# Mutating an antibody Fv against a DUF2922 protein

The target was a DUF2922 domain-containing protein from a Clostridiales bacterium. Its binding site comprised a helix, adjoining loops and hydrophobic residues on nearby strands.

Target sequence: MSDITERLAMVFNTNEGKTFTFNLEVPKPDLTTKEVEDNMNAFIDLNLGNKFSLSGIKSANVIVTTKKKLI

Starting Fv: VH: EVQLQQSGPELVKPGASVKVSCKASGYDFTGSALYWVKQNHGESLEWIAYILPFGGLTFYNQKFQGKATVTLDKSSSTAFMHLNSLTSEDSAVYYCARSQNYSVFWGQGTLVTVSA VL: QAVVTQESALTTSPGETVTLTCRSSTGVVITENTVNWVQEKPDHLFSGLIGVRGIRNPGVPARFSGSLTGDKAVLTITGAQTEDEAIYFCALHYDGQQVFGGGTKLTVL

Predicted starting complex, target first:
């Protein structure tokens, strides 16, 4: 039996020339690109980068991990 | 047009609780951030909390930890702020505000008066 | 915690250009994404002026603009009008927190 886990990884650029990643439990099954972009822009506007200044969207991915137990 | 409609004024006794509502109208409540602000007697503004529908995240000003609780009912597009254990220092006008499409919109304010 | 500083009061005349400033005591980098401006008129009527990213709220006259100069956020009113007499607050956003300045009372005589 396989275990499946999912997370939403939202990656931002910062004004300091670095990236900042926010990991969330996937909030709903049928996320659209627009929903993700709209909410990533809200994170930027609130500057949720832990003292780094978020400057833009870099990427967003749903990361799916499947574990197949052999023993 | 974005409009935020807050509940009416409250007159309450010390030690009681109050729940202020903030209903969004005009468009989808999701994909934005909503926050609450206290206007003090000297007309200074203090931020109380954010609530982000995406991920269900809340952020509080330390001063209001334990005093305020913010929640969101997405189905009615209504945010709530609950203030507990009221004292005269909690008497103020409380505003909700919403960021949407890079703009910020303010509710009309709710007067809370705590009086014996 | 950060302190956000604004001029307490400014006086201008109709038709003049006036600038209001907003700065943080912590040295946190101010960007257009992290600053917004709010107008308060009597009686406690709050209206957003310049949202994040320097974008004017719908219906806000073009004479209002937001910018950054060095370590400060600046609200500029180009050609002030008598109805611009109000209190102007800036707000800075960082790490899930928001801090308001003390407000600038603008008088237009």
């Amino acid at each position: 039996m396989s275990d499946i886990t999912e997370r939403l990884a939202m990656v931002f650029n910062t004004n300091e020339g670095k990236t900042f990643t926010f990991n969330l439990e996937v909030p709903k099954p049928d996320l659209t690109t627009k929903e993700v972009e709209d909410n990533m822009n809200a994170f930027i506007d609130l500057n949720l980068g832990n003292k780094f200044s978020l400057s833009g969207i870099k990427s967003a991915n749903v990361i799916v991990t499947t574990k197949k137990k052999l023993i | 047009e974005v409009q935020l409609q807050q509940s009416g004024p409250e007159l309450v006794k010390p030690g009681a609780s109050v729940k202020v509502s903030c209903k969004a109208s005009g468009y989808d409540f999701t994909g934005s951030a909503l926050y609450w602000v206290k206007q003090n007697h000297g007309e200074s503004l203090e931020w109380i909390a954010y609530i982000l529908p995406f991920g269900g995240l809340t952020f509080y000003n330390q001063k209001f930890q334990g005093k305020a609780t913010v929640t969101l009912d997405k189905s009615s597009s209504t945010a709530f702020m609950h203030l507990n254990s009221l004292t005269s220092e909690d008497s103020a006008v409380y505003y909700c505000a919403r960021s949407q499409n890079y703009s910020v919109f303010w509710g009309q304010g709710t007067l809370v008066t705590v009086s014996a | 915690q950060a302190v956000v500083t604004q001029e307490s009061a400014l006086t201008t005349s109709p038709g003049e250009t006036v600038t209001l400033t907003c700065r943080s005591s912590t040295g946190v980098v101010i960007t257009e994404n992290t600053v917004n401006w709010v107008q308060e008129k009597p009686d406690h009527l709050f209206s957003g002026l310049i949202g994040v990213r320097g974008i004017r709220n719908p219906g806000v006259p073009a004479r209002f603009s937001g910018s950054l100069t060095g370590d400060k956020a600046v609200l500029t009113i180009t050609g002030a009008q008598t109805e611009d007499e109000a209190i102007y607050f800036c707000a800075l956003h960082y790490d899930g927190q928001q801090v308001f300045g003390g407000g600038t009372k603008l008088t237009v005589l």

All structures and binding changes described here were predicted by a computational model, and none was observed experimentally. Antibody residues are labelled heavy or light and numbered sequentially along each chain. Each variant was compared with the parent sequence, the best design up to that point.

## The rim around target D45 to K51

Light D95R: a much better predicted binder. The aspartate had made a backbone-to-backbone hydrogen bond with target N47, whereas arginine lay against target N50 and K51. Heavy L52 also gained contact with target L48. A positive charge is no obvious partner for lysine, so the benefit probably came from the longer side chain packing along the loop. This variant became the parent sequence.

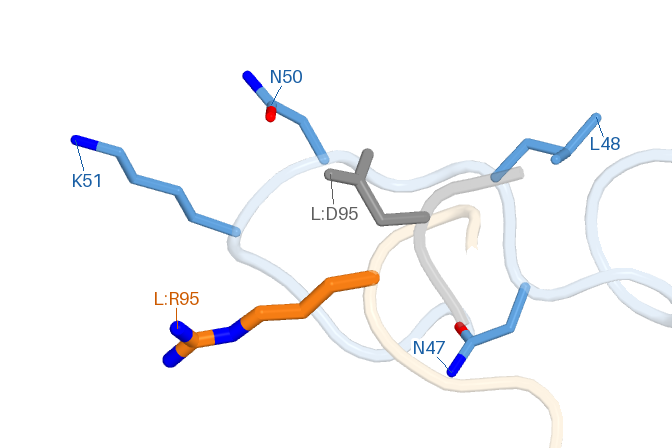
Light D95R beside target N47, L48, N50 and K51, with the old side chain gray, the new one orange and target residues blue. Throughout, dashed lines are the polar contacts of just the one model drawn; a bond that most other predictions lack is treated as absent in the text.

With heavy Y50F and light T34N, engagement was expected to be impaired. Heavy Y50 had touched target L46 and L48, but phenylalanine kept only L46, and heavy L52 lost its contact with L48 too. Light position 34 stayed peripheral, grazing target D45 as well as N47. Reduced coverage of target L48 was a plausible cost, though neither mutation was tested alone.

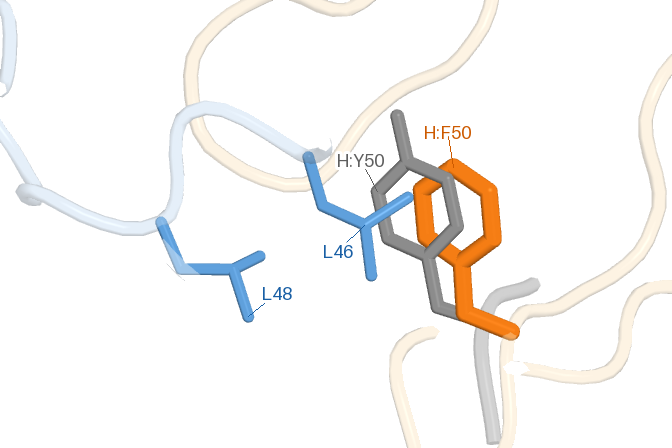
Heavy Y50F with target L46 and L48.

For the heavy Y50L and light R53Y variant, predicted affinity declined sharply, and no reliable bound arrangement emerged. In the parent sequence, heavy Y50 covered target L46 and L48, and light R53 formed a salt bridge with target D45. Leucine has less reach and tyrosine lacks the positive charge, so either could have been responsible.

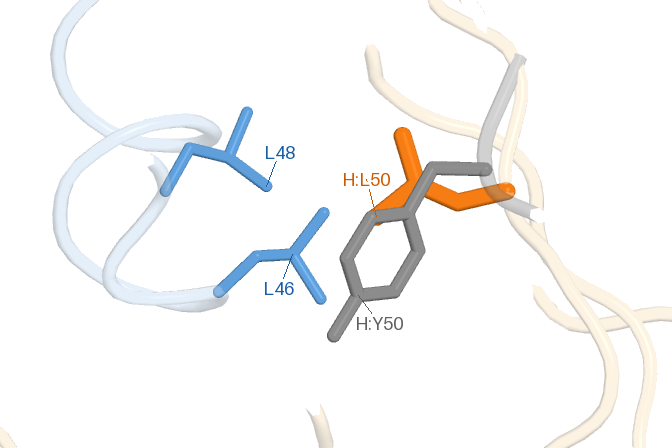
Heavy Y50L with target L46 and L48.

Light T34G with light Y94D: a worse binder in the model. Light position 34 exchanged a faint contact with target N47 for one with D45, while light position 94 still only brushed N47. These small shifts did not explain the decline, and both mutations were dropped.

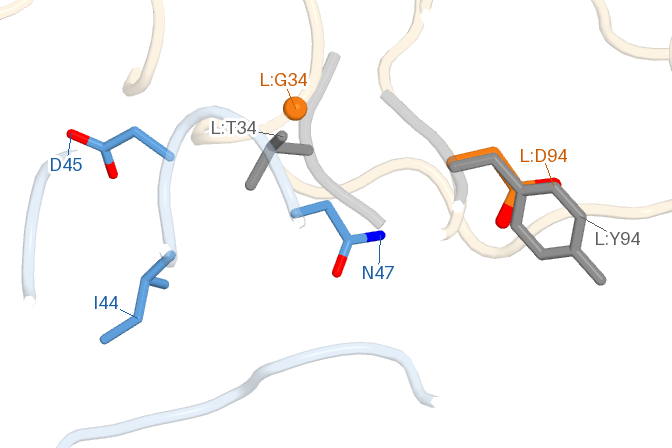
Light T34G and Y94D near target I44, D45 and N47.

## Heavy CDR-H2 and light CDR-L3

With heavy F54E and L57F, engagement was predicted to be severely impaired, and the Fv could not be placed with confidence. Heavy F54 had nestled among target L8, M10, L24, L31 and N39, and heavy L57 against target F22, L24 and F43. Burying glutamate in such a greasy patch would probably be costly, although the bulkier ring at heavy position 57 may have contributed.

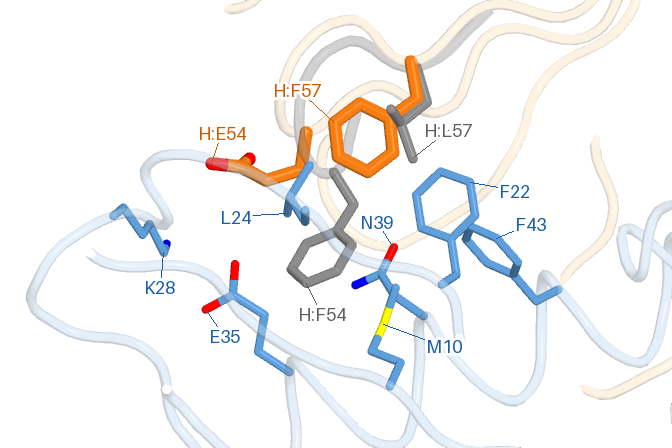
Heavy F54E and L57F laid onto the parent's pose, with target M10, F22, L24, N39 and F43.

For the heavy L57M and light R95D variant, computed affinity declined. Methionine retained leucine's contacts with target F22, L24 and F43, but the restored aspartate only skimmed target N47, N50 and K51. Given the result for light D95R alone, the reversal was the likelier cause.

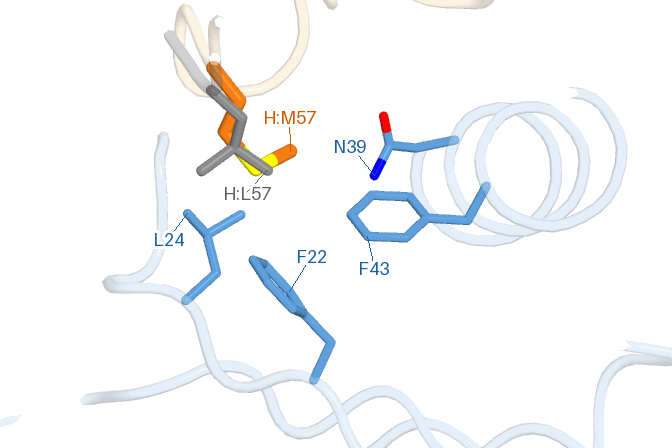
Heavy L57M with target F22, L24, N39 and F43.

Heavy L57Y with light G96W: a far worse predicted binder, with no dependable model of the complex. Heavy L57 had fitted against target F22, L24 and F43, and the backbone of light G96 had hydrogen-bonded to that of target N47. A large, rigid ring may have crowded either site. The parent sequence still carried only light D95R.

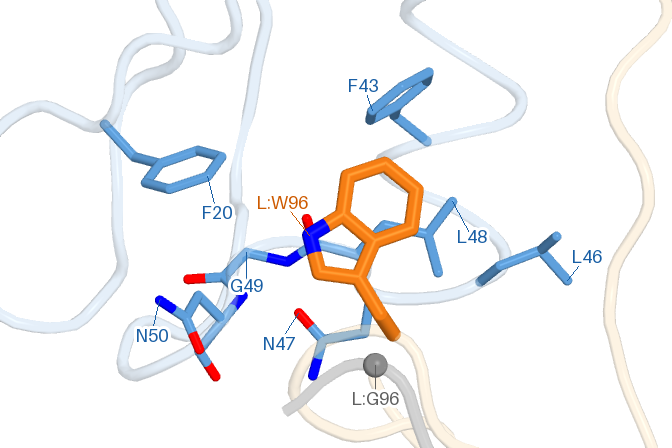
Light G96W laid onto the parent's pose, near target F20, F43 and L46 through N50.

With light H93N and Q97H, modelled engagement was impaired. Asparagine preserved histidine's packing against target L46 and backbone hydrogen bond to N47, and added a bond to the backbone of target D45. Light position 97 had no lasting contact before or after. Elsewhere, heavy Y102 gained a backbone hydrogen bond to target D45, but heavy D28 approached target D38. Repulsion between that acidic pair may have outweighed the new bonds.

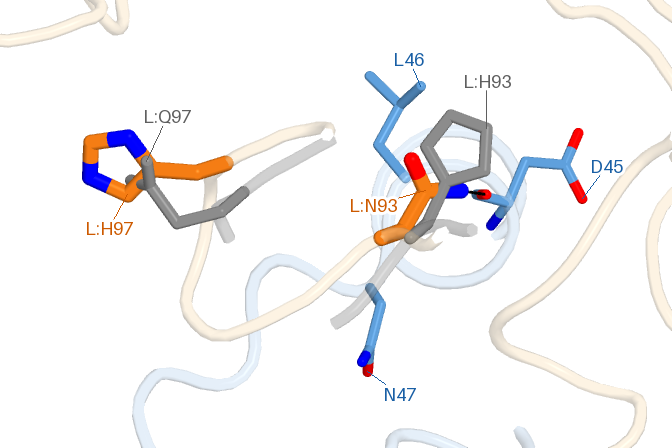
Light H93N and Q97H with target D45, L46 and N47.

For the light H93N and G96R variant, predicted affinity improved. Light N93 made the same contacts as histidine. Light R96 kept the backbone bond to target N47, added a hydrogen bond to the backbone of target L48, and rested against target L48 and N50. A flexible side chain with hydrogen-bond donors plausibly suited this loop, though its effect was not isolated. Both mutations entered the parent sequence.

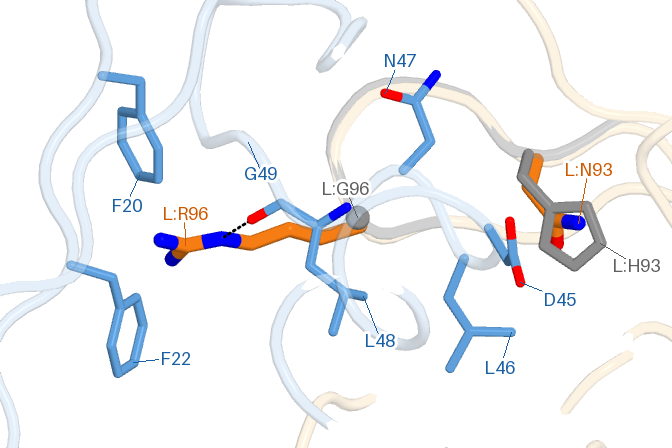
Light G96R and H93N with target F20, F22 and D45 through G49.

Heavy A33N with heavy F59L: a much worse binder by prediction. Asparagine pressed closer to target L46 than alanine had, placing a polar amide against a hydrophobic side chain. Heavy F59 had covered target F22 and L48, whereas leucine scarcely reached L48. Heavy Y50 also lost target L48, and heavy T30 and G31 lost contacts with the target helix. Either mutation could have loosened the fit.

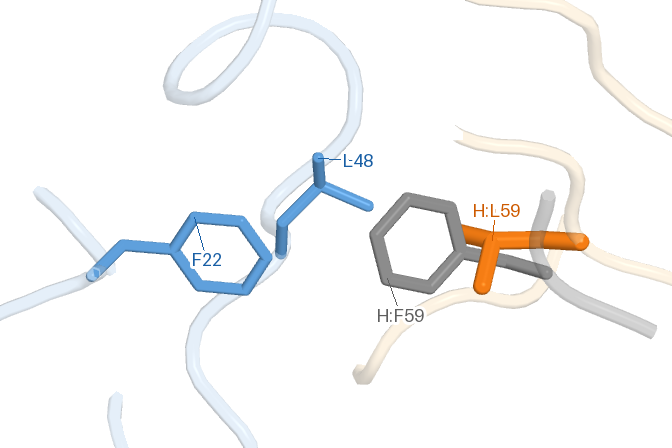
Heavy F59L with target F22 and L48.

With heavy F54T and light R95Y, engagement was expected to be greatly impaired. Threonine kept target N39 but gave up L8, M10, L24 and L31. Light Y95 lay against target K51, F52 and S53, whereas arginine in this parent had only grazed the loop. Since the tyrosine gained packing, the vacated hydrophobic patch seemed the likelier cause.

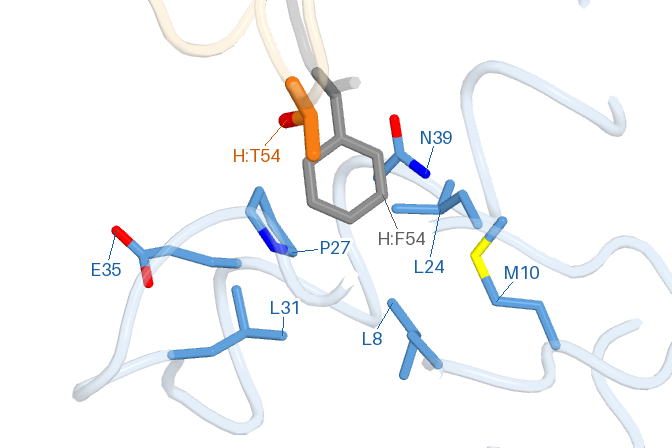
Heavy F54T with target L8, M10, L24, L31 and N39.

## The CDR1 loops and the face around target N39

For the light T31I variant, computed affinity held roughly steady. Both side chains made only glancing contact with target N15, so the added hydrophobic surface apparently had little to cover. The mutation was not kept.

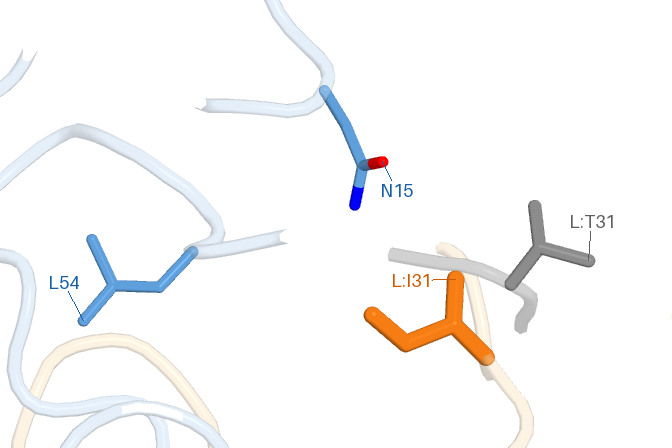
Light T31I near target N15 and L54.

Heavy G31A with light R96N: essentially no change in predicted binding. Heavy position 31 lost its backbone hydrogen bond to target N39, but heavy T30 supplied one instead. Light N96 retained the bond to target N47 and the packing against L48, while bonding to the backbone of target G49 and N50 in place of L48. These exchanges may have balanced out, and the parent sequence stood.

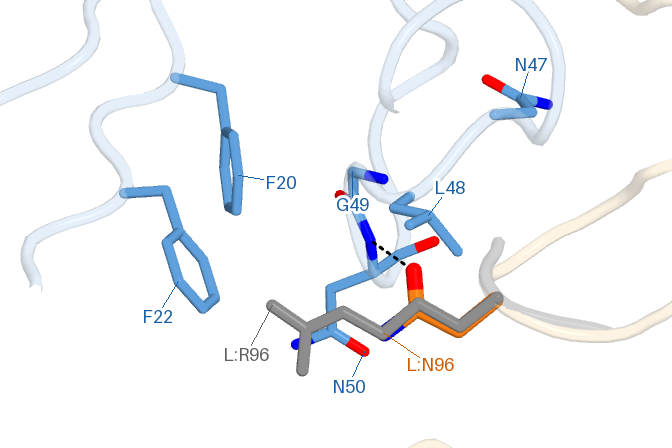
Light R96N with target F20, F22 and N47 through N50.

With heavy G55M, engagement was predicted to be preserved. Glycine had hardly reached target L24, while methionine extended to target M10, F22, N39 and F43. However, heavy L57 lost target L24 and heavy T30 lost target D38, perhaps offsetting the new packing. The methionine was not carried forward.

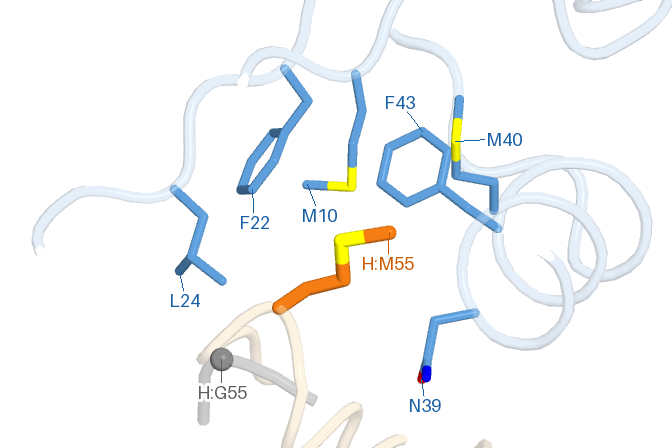
Heavy G55M with target M10, F22, L24, N39 and F43.

For the heavy F54L and L57D variant, modelled affinity stayed about level. Heavy L54 kept target L31 and N39, trading L8, M10 and L24 for P27 and E35. Heavy D57 retained only target F22, while heavy F59 picked up target F43. Leucine's hydrophobicity and this neighbouring contact may have compensated, but the contacts did not fully explain the tolerance. The parent sequence was unchanged.

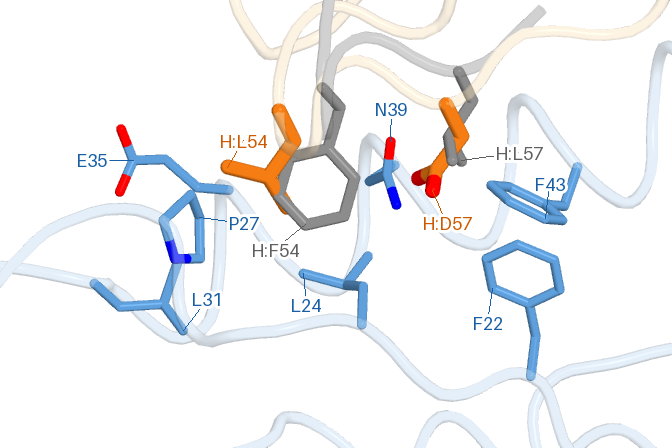
Heavy F54L and L57D with target F22, L24, P27, L31, E35, N39 and F43.

## Target F43, L46 and the adjoining loop

Heavy L52N: a worse predicted binder. Leucine had bridged target F43 and L48, whereas asparagine touched only F43. Heavy T30 and G31 also lost their respective contacts with target D38 and N39. The two side chains are similar in size, which suggested that polarity was the problem between these hydrophobic residues.

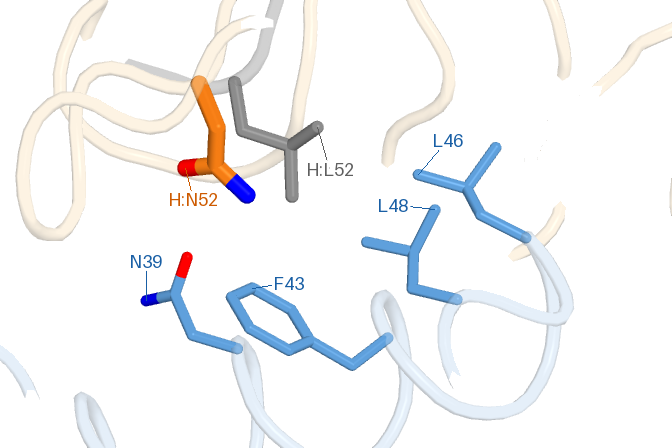
Heavy L52N with target N39, F43, L46 and L48.

With heavy S99L and light R95I, engagement was expected to be enhanced. Heavy L99, in CDR-H3, settled against target L46, which serine had merely brushed. Light I95 replaced arginine's loose contacts with packing along target N50, K51, F52 and S53, and light N33 gained a hydrogen bond to target D45. Both mutations added nonpolar contact, so either or both could have helped. Both were kept.

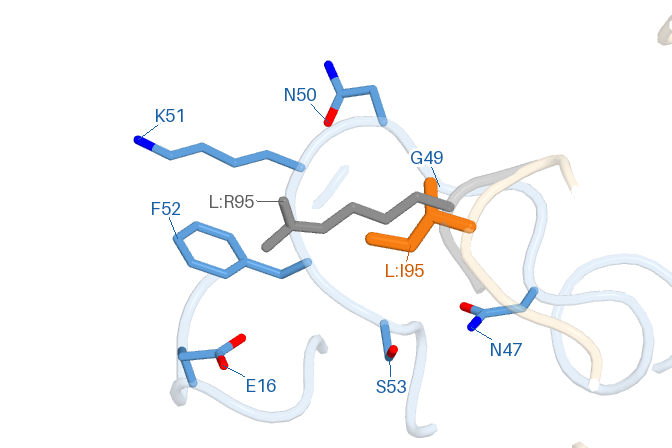
Light R95I with target E16, N47 and G49 through S53.

## The whole interface

The best design carried heavy S99L and light H93N, D95I and G96R. Its interface was modelled with confidence, and it was predicted to bind far better than the starting Fv.

Final Fv: VH: EVQLQQSGPELVKPGASVKVSCKASGYDFTGSALYWVKQNHGESLEWIAYILPFGGLTFYNQKFQGKATVTLDKSSSTAFMHLNSLTSEDSAVYYCARLQNYSVFWGQGTLVTVSA VL: QAVVTQESALTTSPGETVTLTCRSSTGVVITENTVNWVQEKPDHLFSGLIGVRGIRNPGVPARFSGSLTGDKAVLTITGAQTEDEAIYFCALNYIRQQVFGGGTKLTVL

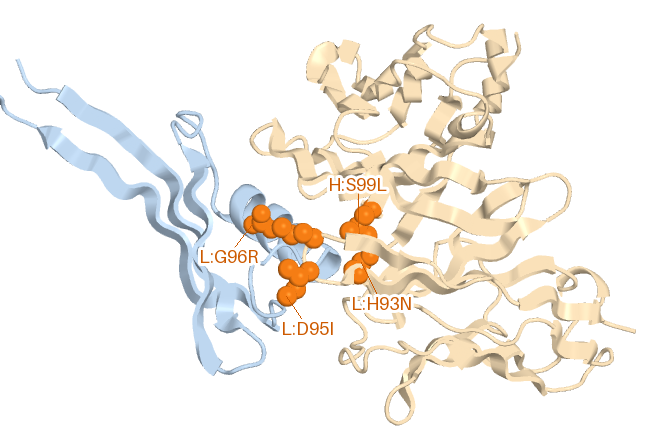
The final complex, with the target pale blue, the binder pale orange and side chains that differ from the start as orange spheres.

On the heavy chain, the predictions favored hydrophobic cover for target F43, L46 and L48: leucine at position 52 and, on evidence from paired mutations, tyrosine at 50, phenylalanine at 59 and leucine at 99. Heavy position 54 appeared to need a sizeable nonpolar side chain near target L31, with phenylalanine retained and leucine tolerated.

On the light chain, they favored a side chain at position 95 that packed along target N50 and K51, as arginine and isoleucine could. Arginine or asparagine at light position 96 offered hydrogen bonds to the loop's backbone. Light R53 kept its salt bridge with target D45 in the best design, and light position 93 held target L46 and N47 as either histidine or asparagine.

The clearest things to avoid were aspartate at light position 95 and asparagine at heavy position 52. Paired mutations also cautioned against polar residues at heavy position 54, aromatic rings at heavy position 57 or light position 96, and loss of the charge on light R53.